Scientist: The target is a BrnT family toxin from Pseudomonadota: MEISFDPAKSERNVRERGLPFTMAREFEWDSAVIEEDVRVDYGERRYCAFGYIAVRLFALVFTPRAGKIHVISLRKANSREVKRYAET

The starting nanobody, numbered sequentially along its chain, is: QVKLEESGGGLVQAGGSLRLSCAASGSTSDIILMGWFRQAPGKEREFVADITYNDNVKYYADSVKGRFTIYRDNYKNTVYLQMNSLKPEDTAVYYCNALGLDGVKNYWGQGTQVTVSS

Predicted starting complex, target first:
Amino acid sequence: MEISFDPAKSERNVRERGLPFTMAREFEWDSAVIEEDVRVDYGERRYCAFGYIAVRLFALVFTPRAGKIHVISLRKANSREVKRYAET
Amino acid sequence: QVKLEESGGGLVQAGGSLRLSCAASGSTSDIILMGWFRQAPGKEREFVADITYNDNVKYYADSVKGRFTIYRDNYKNTVYLQMNSLKPEDTAVYYCNALGLDGVKNYWGQGTQVTVSS
Repeated sequence: MEISFDPAKSERNVRERGLPFTMAREFEWDSAVIEEDVRVDYGERRYCAFGYIAVRLFALVFTPRAGKIHVISLRKANSREVKRYAET
Repeated sequence: QVKLEESGGGLVQAGGSLRLSCAASGSTSDIILMGWFRQAPGKEREFVADITYNDNVKYYADSVKGRFTIYRDNYKNTVYLQMNSLKPEDTAVYYCNALGLDGVKNYWGQGTQVTVSS
């Protein structure tokens, strides 16, 4: 899957979490659980995907753009989210 | 599965207008984004415009801003590209594109030729 992102946001995520947005290229979309992110009005439609990169579950926030997944944030899933994913 | 059918291409004089249409059929409830790309001879396919399916957020390539308008008809599962003030450099095959949420897959139409003569 082809992705795009703001390089400055990716660099911040590396500093704060050790997770470059380029990792999203390895995201396992076929098994992902995807929901629309309605927590805050962003002025655009955002989606939160829970899916694996290698053996670990991640939360990837994205918006669709130009036929690509535009990555907004990437973090490790917390324990509650891992449990919810397993129950799905 | 989503099938896309483009129409509305043709030959037009510089400064003229055309409207492209793209009708989606099949698993259309899965679509989250529809739009247009174009490919001129000897060039790579480039983004033109797209529109999100639920909230109608629109994005345009810089080269077409102010001249092209994308919009959709929810009842017909159809996306339109109104192309005004056409230039010879707009000559290309225009491809409809849809992004489906399940498996995050891109779907492509067959393309429609737009030729702008000076």

Every structure and outcome here is a computed prediction, with no binding measured.

The first trial changes the binder's Asn54 to Leu, Leu101 to Tyr and Asn106 to Asp. What happens?

Colleague: The predicted effect is negative, so the start remains our reference, the best design so far. There, Asn54 in CDR2 rests on the target's Arg45, while in CDR3 Leu101 meets its Ile34 and Tyr47 and Asn106 grazes its Gly67. The variant has no reliable binding pose, and no single mutation can be blamed.

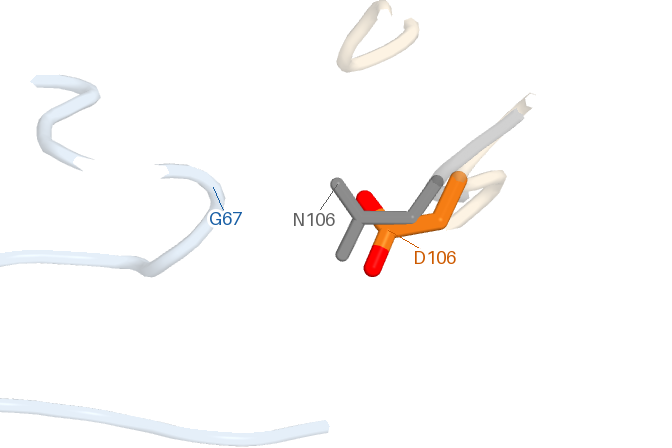
Asn106 to Asp near Gly67, overlaid on the earlier pose, with the old side chain gray, the new one orange and target residues blue. Here and below, any dashes link polar atoms that lie close in one sampled model; the text goes by what most predictions agree on, which may be fewer bonds.

Scientist: What about Leu33 to Phe, in CDR1?

Colleague: That has a negative predicted effect. Leu33 lies against the target's Pro64, and with Phe the binder cannot be placed confidently. A rigid ring may fit poorly beside that loop.

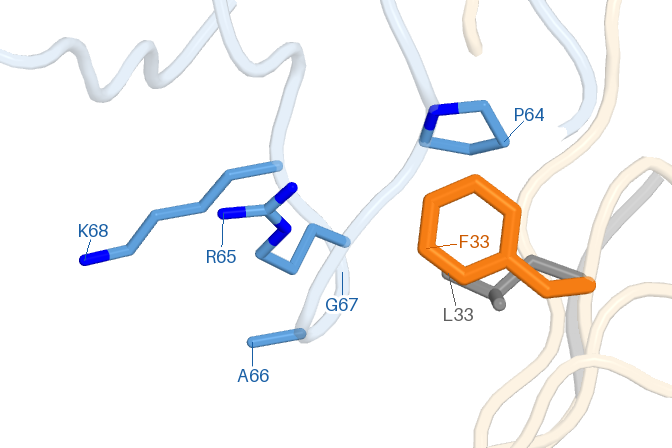
Leu33 to Phe by the target's Pro64 to Lys68.

Scientist: And Leu101 to Glu?

Colleague: The prediction is negative, with no dependable pose. Putting a carboxylate against the target's nonpolar Ile34 and aromatic Tyr47 probably costs hydration without supplying a charged partner.

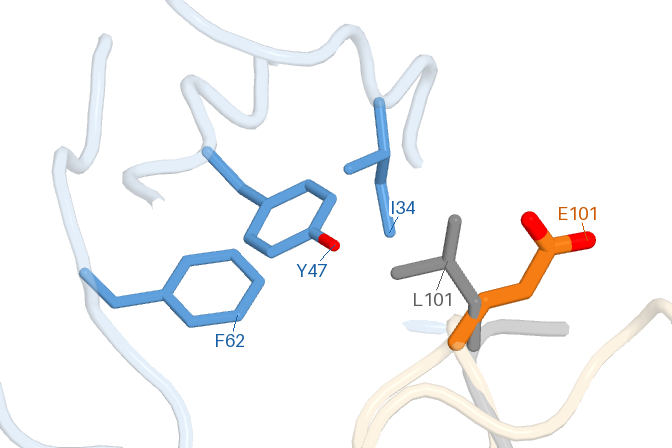
Leu101 to Glu near target Ile34, Tyr47 and Phe62.

Scientist: Next come Ile32 to Phe, Tyr59 to Ile, Leu101 to Ile and Gly103 to Lys.

Colleague: Their combined predicted effect is negative. In the reference, Ile32 in CDR1 touches the target's Tyr47 and Pro64, Tyr59 in CDR2 leans on its Arg65, and Gly103 in CDR3 skims its Trp29 and Asp30. The variant's placement is too uncertain to show which change matters.

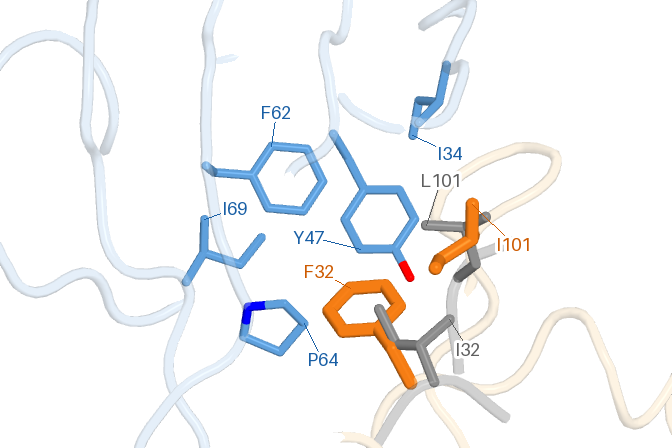
Ile32 to Phe and Leu101 to Ile around target Ile34, Tyr47 and Pro64.

Scientist: How does Lys105 to Leu fare in CDR3?

Colleague: It is predicted to have a negative effect, and no clear pose emerges. Lys105 only brushes the target's Met1, so its contacts don't explain why.

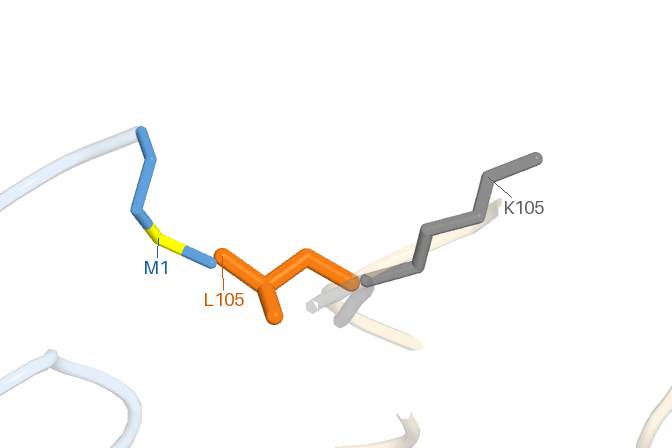
Lys105 to Leu beside target Met1.

Scientist: Suppose we pair Ile32 to Phe with Val104 to Met?

Colleague: The predicted effect is negative, and the pose is unresolved. Val104 in CDR3 sits among the target's Met1, Trp29 and Ile69. Either larger side chain could disturb the packing.

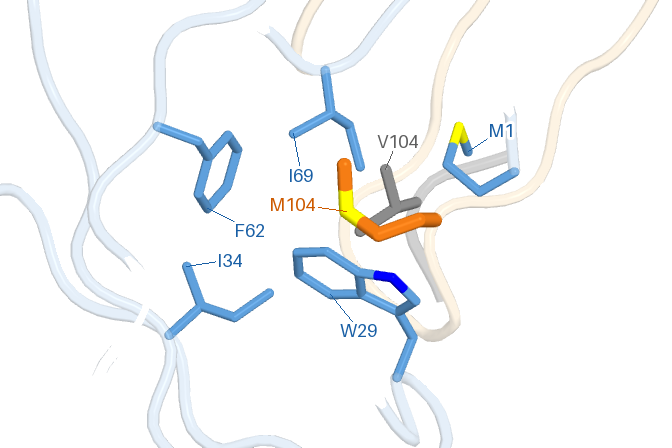
Val104 to Met among target Met1, Trp29 and Ile69.

Scientist: What does Val57 to Asn do in CDR2?

Colleague: Its predicted effect is positive, making this the new reference. Val hardly reaches the target's Gly43 and Glu44, whereas Asn hydrogen bonds to the Gly43 backbone. An amide can satisfy exposed backbone groups, which a hydrocarbon side chain cannot.

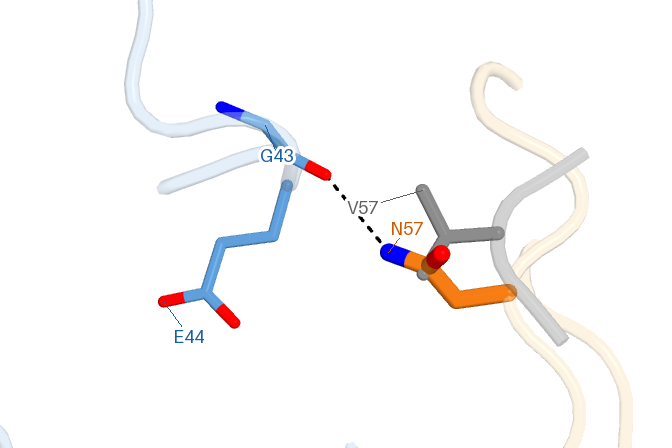
Val57 to Asn beside target Gly43 and Glu44.

Scientist: And Val104 to Ile?

Colleague: The effect is positive in the prediction, and it carries forward. Ile keeps the contacts with the target's Met1, Trp29 and Ile69 and adds Ile34 and Phe62. One extra carbon seems to fill this hydrophobic pocket more completely while preserving valine's branching.

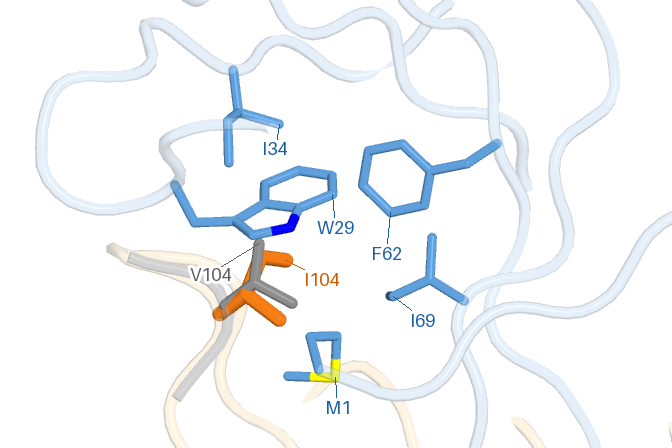
Val104 to Ile among target Met1, Trp29, Ile34, Phe62 and Ile69.

Scientist: Now take Leu101 to Ile with Asn106 to Arg.

Colleague: Together they have a positive predicted effect, and both stay. Ile101 covers the same target residues as Leu, while Arg106 turns a marginal contact into a hydrogen bond to the target's Gly67 backbone. The binder's Thr52 also gains contact with Pro64, and its Asn54 bonds to Tyr47. Arginine's reach may help, but neither mutation is isolated.

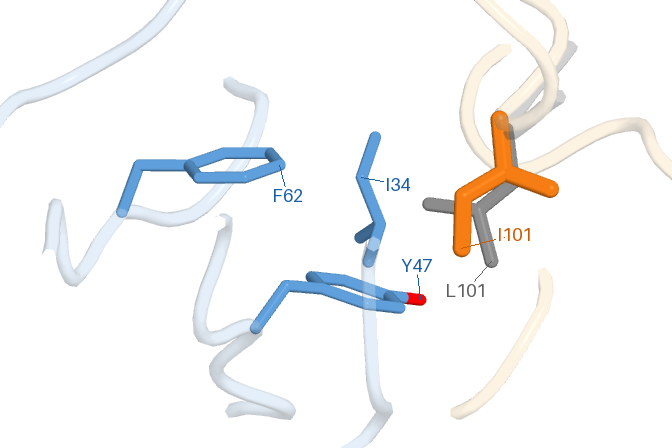
Leu101 to Ile near target Ile34, Tyr47 and Phe62.

Scientist: What of Ile32 to Val, Asp50 to Ile, Asn57 to Arg and Leu99 to Phe?

Colleague: The predicted effect is strongly negative, with no trustworthy pose. Asp50 in CDR2 hydrogen bonds to the target's backbone at Ala66 and Gly67, which an Ile side chain cannot do. That is a plausible cause, but the trial also replaces Asn57, shrinks Ile32 and enlarges the lightly engaged Leu99 in CDR3.

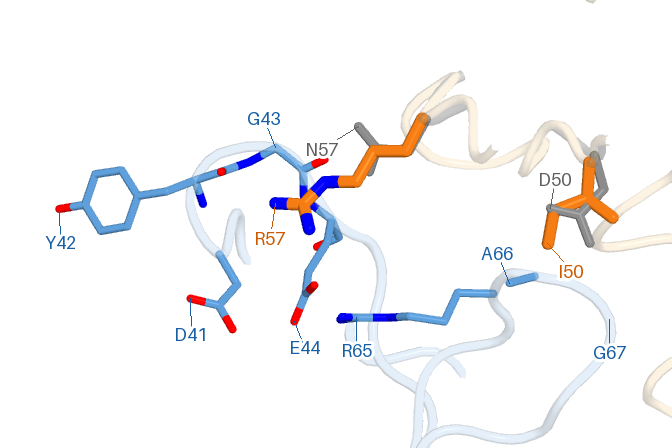
Asp50 to Ile and Asn57 to Arg near the target's Asp41 to Glu44 and Arg65 to Gly67.

Scientist: How about Lys58 to Thr, Leu99 to Ile and Gly100 to Val?

Colleague: This set has a positive predicted effect and becomes the reference. Leu99 only skirts the target's Pro64 and Ile69, but Ile99 settles against its Met1. Positions 58 in CDR2 and 100 in CDR3 have no stable target contact before or after, so any contribution from them is probably indirect.

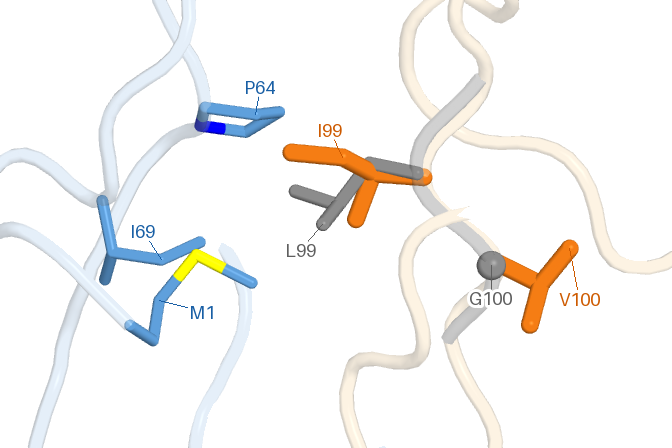
Leu99 to Ile and Gly100 to Val near target Met1, Pro64 and Ile69.

Scientist: Next are Tyr53 to Ser, Asn54 to Asp and Asn56 to Arg in CDR2, plus Lys105 to Arg.

Colleague: The predicted effect is positive, and all four are kept. Positions 53 and 56 had no lasting contact; now Ser53 hydrogen bonds to the target's Arg45 and Arg56 forms a salt bridge with its Asp41. Asp54 trades hydrogen bonds to the target's Glu36 and Tyr47 for a salt bridge with Arg45, and Arg105 pairs with Asp30, which Lys only grazed. Matching charges seem to outweigh the contacts lost at the binder's Thr52 and Asp55, though the credit belongs to the set.

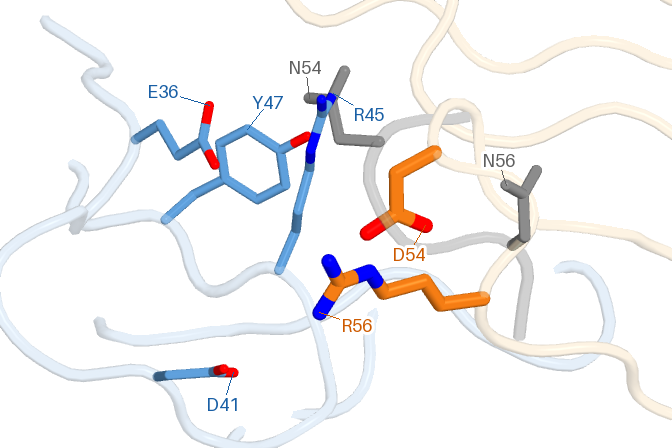
Asn54 to Asp and Asn56 to Arg near target Glu36, Asp41, Arg45 and Tyr47.

Scientist: What if Ile99 goes back to Leu?

Colleague: That gives a negative predicted effect, so Ile stays. Both this position and the binder's Arg106 lose their packing against the target's Met1. The two side chains are isomers, suggesting that branching close to the backbone is what suits this spot.

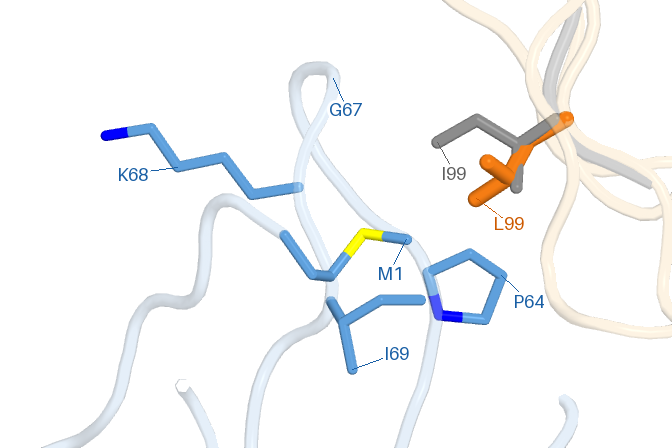
Ile99 to Leu near target Met1, Pro64 and Ile69.

Scientist: Consider Ile101 to Lys, Gly103 to Val, Arg105 to Lys and Arg106 to Leu.

Colleague: A large negative effect is predicted. Lys101 still touches the target's Ile34 and Tyr47 but brings charge to a nonpolar patch, and Val103 gains nothing. The salt bridge from 105 to Asp30 disappears, as do the hydrogen bonds from 106 to Gly67 and from Ser53 to Arg45. Any of these could contribute.

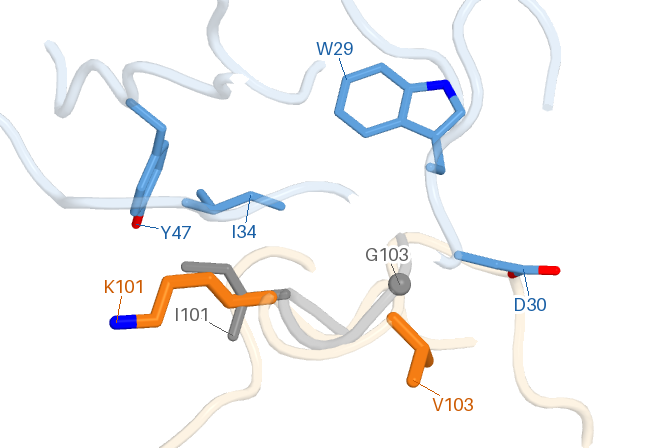
Ile101 to Lys and Gly103 to Val near target Trp29, Asp30, Ile34 and Tyr47.

Scientist: And Ile104 to Gln alone?

Colleague: The predicted effect is sharply negative. Gln loses the target's Ile34 and Phe62, and the neighboring Arg105 loses its salt bridge. A polar amide is probably a poor occupant for a pocket lined with aliphatic and aromatic groups.

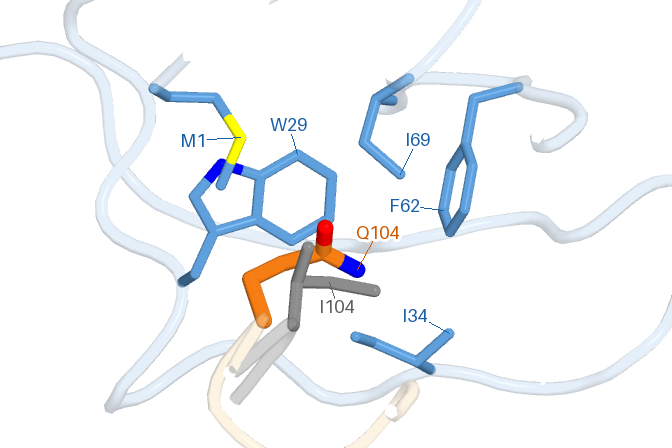
Ile104 to Gln among target Met1, Trp29, Ile34, Phe62 and Ile69.

Scientist: What follows from Leu33 to Ile, Asp54 to Glu, Ile99 to Leu and Gly103 to Gln?

Colleague: A strongly negative predicted effect. Leu33 in the reference spans the target's Pro64, Arg65 and Gly67, but Ile keeps only Pro64. Glu54 loses the Arg45 salt bridge despite keeping its charge, Leu99 loses Met1, and the binder's Arg56 parts from Asp41. New backbone hydrogen bonds, including one from Gln103 to the target's Asp30, apparently don't compensate.

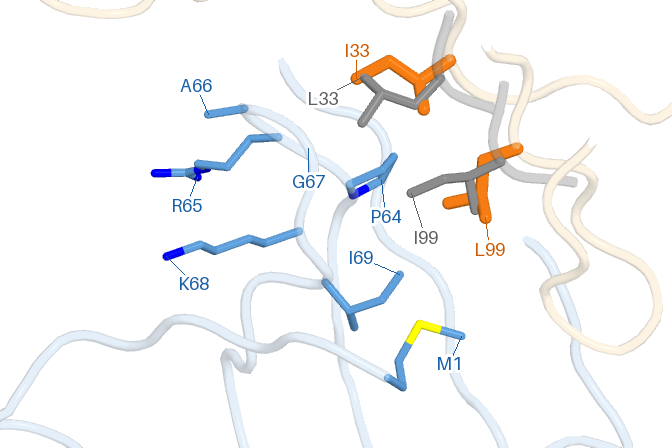
Leu33 to Ile and Ile99 to Leu near target Met1 and Pro64 to Ile69.

Scientist: How do Asn57 to Ala and Ile101 to Leu compare?

Colleague: Their predicted effect is negative. Ala57 gives up the hydrogen bond to the target's Gly43 and the contact with Glu44, while Leu101 retains Ile34 and Tyr47. The lost bond is the likelier cause, since gaining it accompanied an improvement earlier.

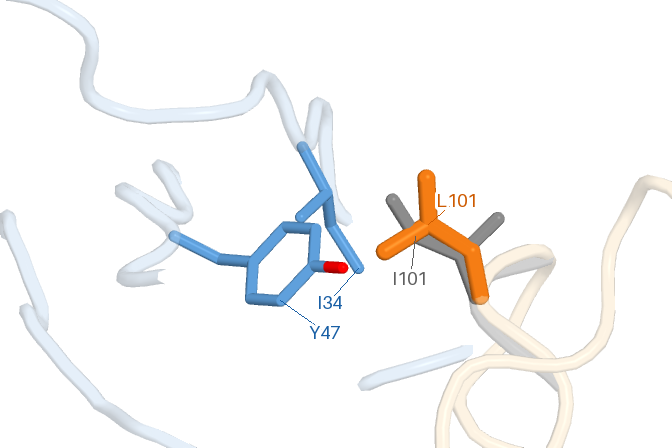
Ile101 to Leu against target Ile34 and Tyr47.

Scientist: What about Leu33 to Glu?

Colleague: Here the predicted effect is large and negative. Glu keeps only the target's Pro64 and makes no salt bridge with Arg65. The binder's framework Phe37 also loses Gly67, and its Ile99 loses Met1. A charge here may unsettle the surrounding packing.

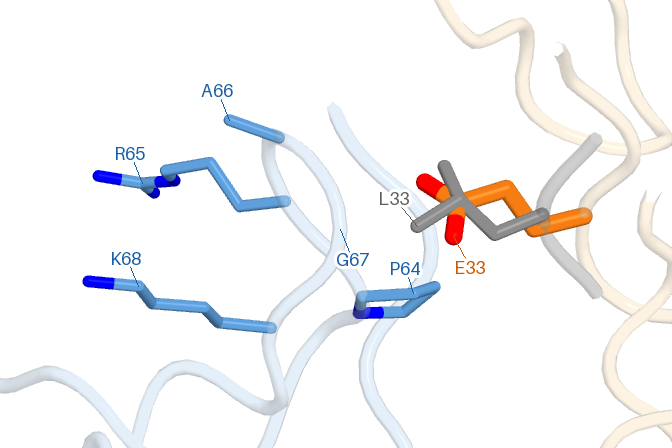
Leu33 to Glu beside target Pro64, Arg65 and Gly67.

Scientist: And Leu33 to His with Asp54 to Leu?

Colleague: The pair's predicted effect is heavily negative. His33 retains just the target's Pro64, and Leu54 touches Arg45 but cannot form a salt bridge. The binder's Tyr59 gains a hydrogen bond to Arg65, but Ile32, Ile99 and Arg106 all lose packing. The two mutations' shares cannot be separated.

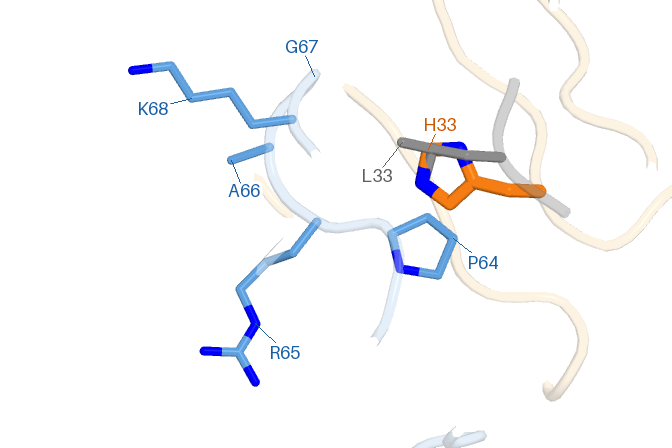
Leu33 to His beside target Pro64, Arg65 and Gly67.

Scientist: Which design comes out best overall?

Colleague: The reference established by the trial that introduced Ser53, Asp54, Arg56 and Arg105. It is predicted to be far better than the start, with a confidently modelled interface: QVKLEESGGGLVQAGGSLRLSCAASGSTSDIILMGWFRQAPGKEREFVADITSDDRNTYYADSVKGRFTIYRDNYKNTVYLQMNSLKPEDTAVYYCNAIVIDGIRRYWGQGTQVTVSS

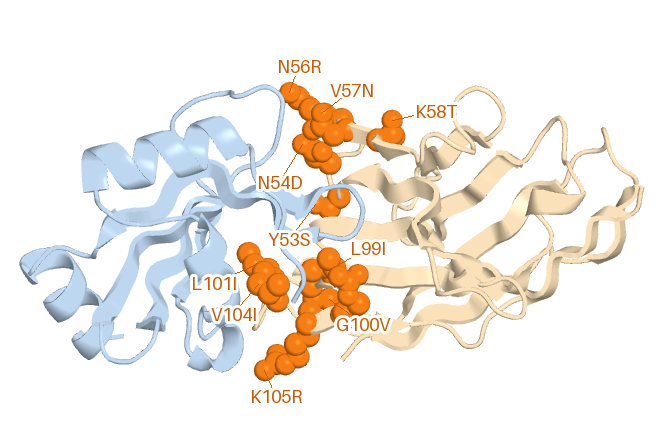
The whole final complex, with the target pale blue, the binder pale orange and side chains that differ from the start as orange spheres.

Scientist: So what does this target want from a binder?

Colleague: The predictions favor a closely fitted hydrophobic center. Ile104 fills the target's pocket of Met1, Trp29, Ile34, Phe62 and Ile69, Ile99 meets Met1, and aliphatic residues at 32 and 101 cover Tyr47. The target's Pro64 to Gly67 loop is held by Leu33, the aromatic Phe37, Phe47 and Tyr59, and backbone hydrogen bonds from Asp50 and Arg106.

Around that center, they favor well-placed polar partners: Asn57 for the target's Gly43 backbone and, with support only as a group, Ser53 and Asp54 for its Arg45, Arg56 for its Asp41 and Arg105 for its Asp30. They disfavor charge at 33 or 101, rings at 33, a polar amide at 104, and assuming that similar side chains are interchangeable, since even Leu for Ile at 99 weakens predicted binding.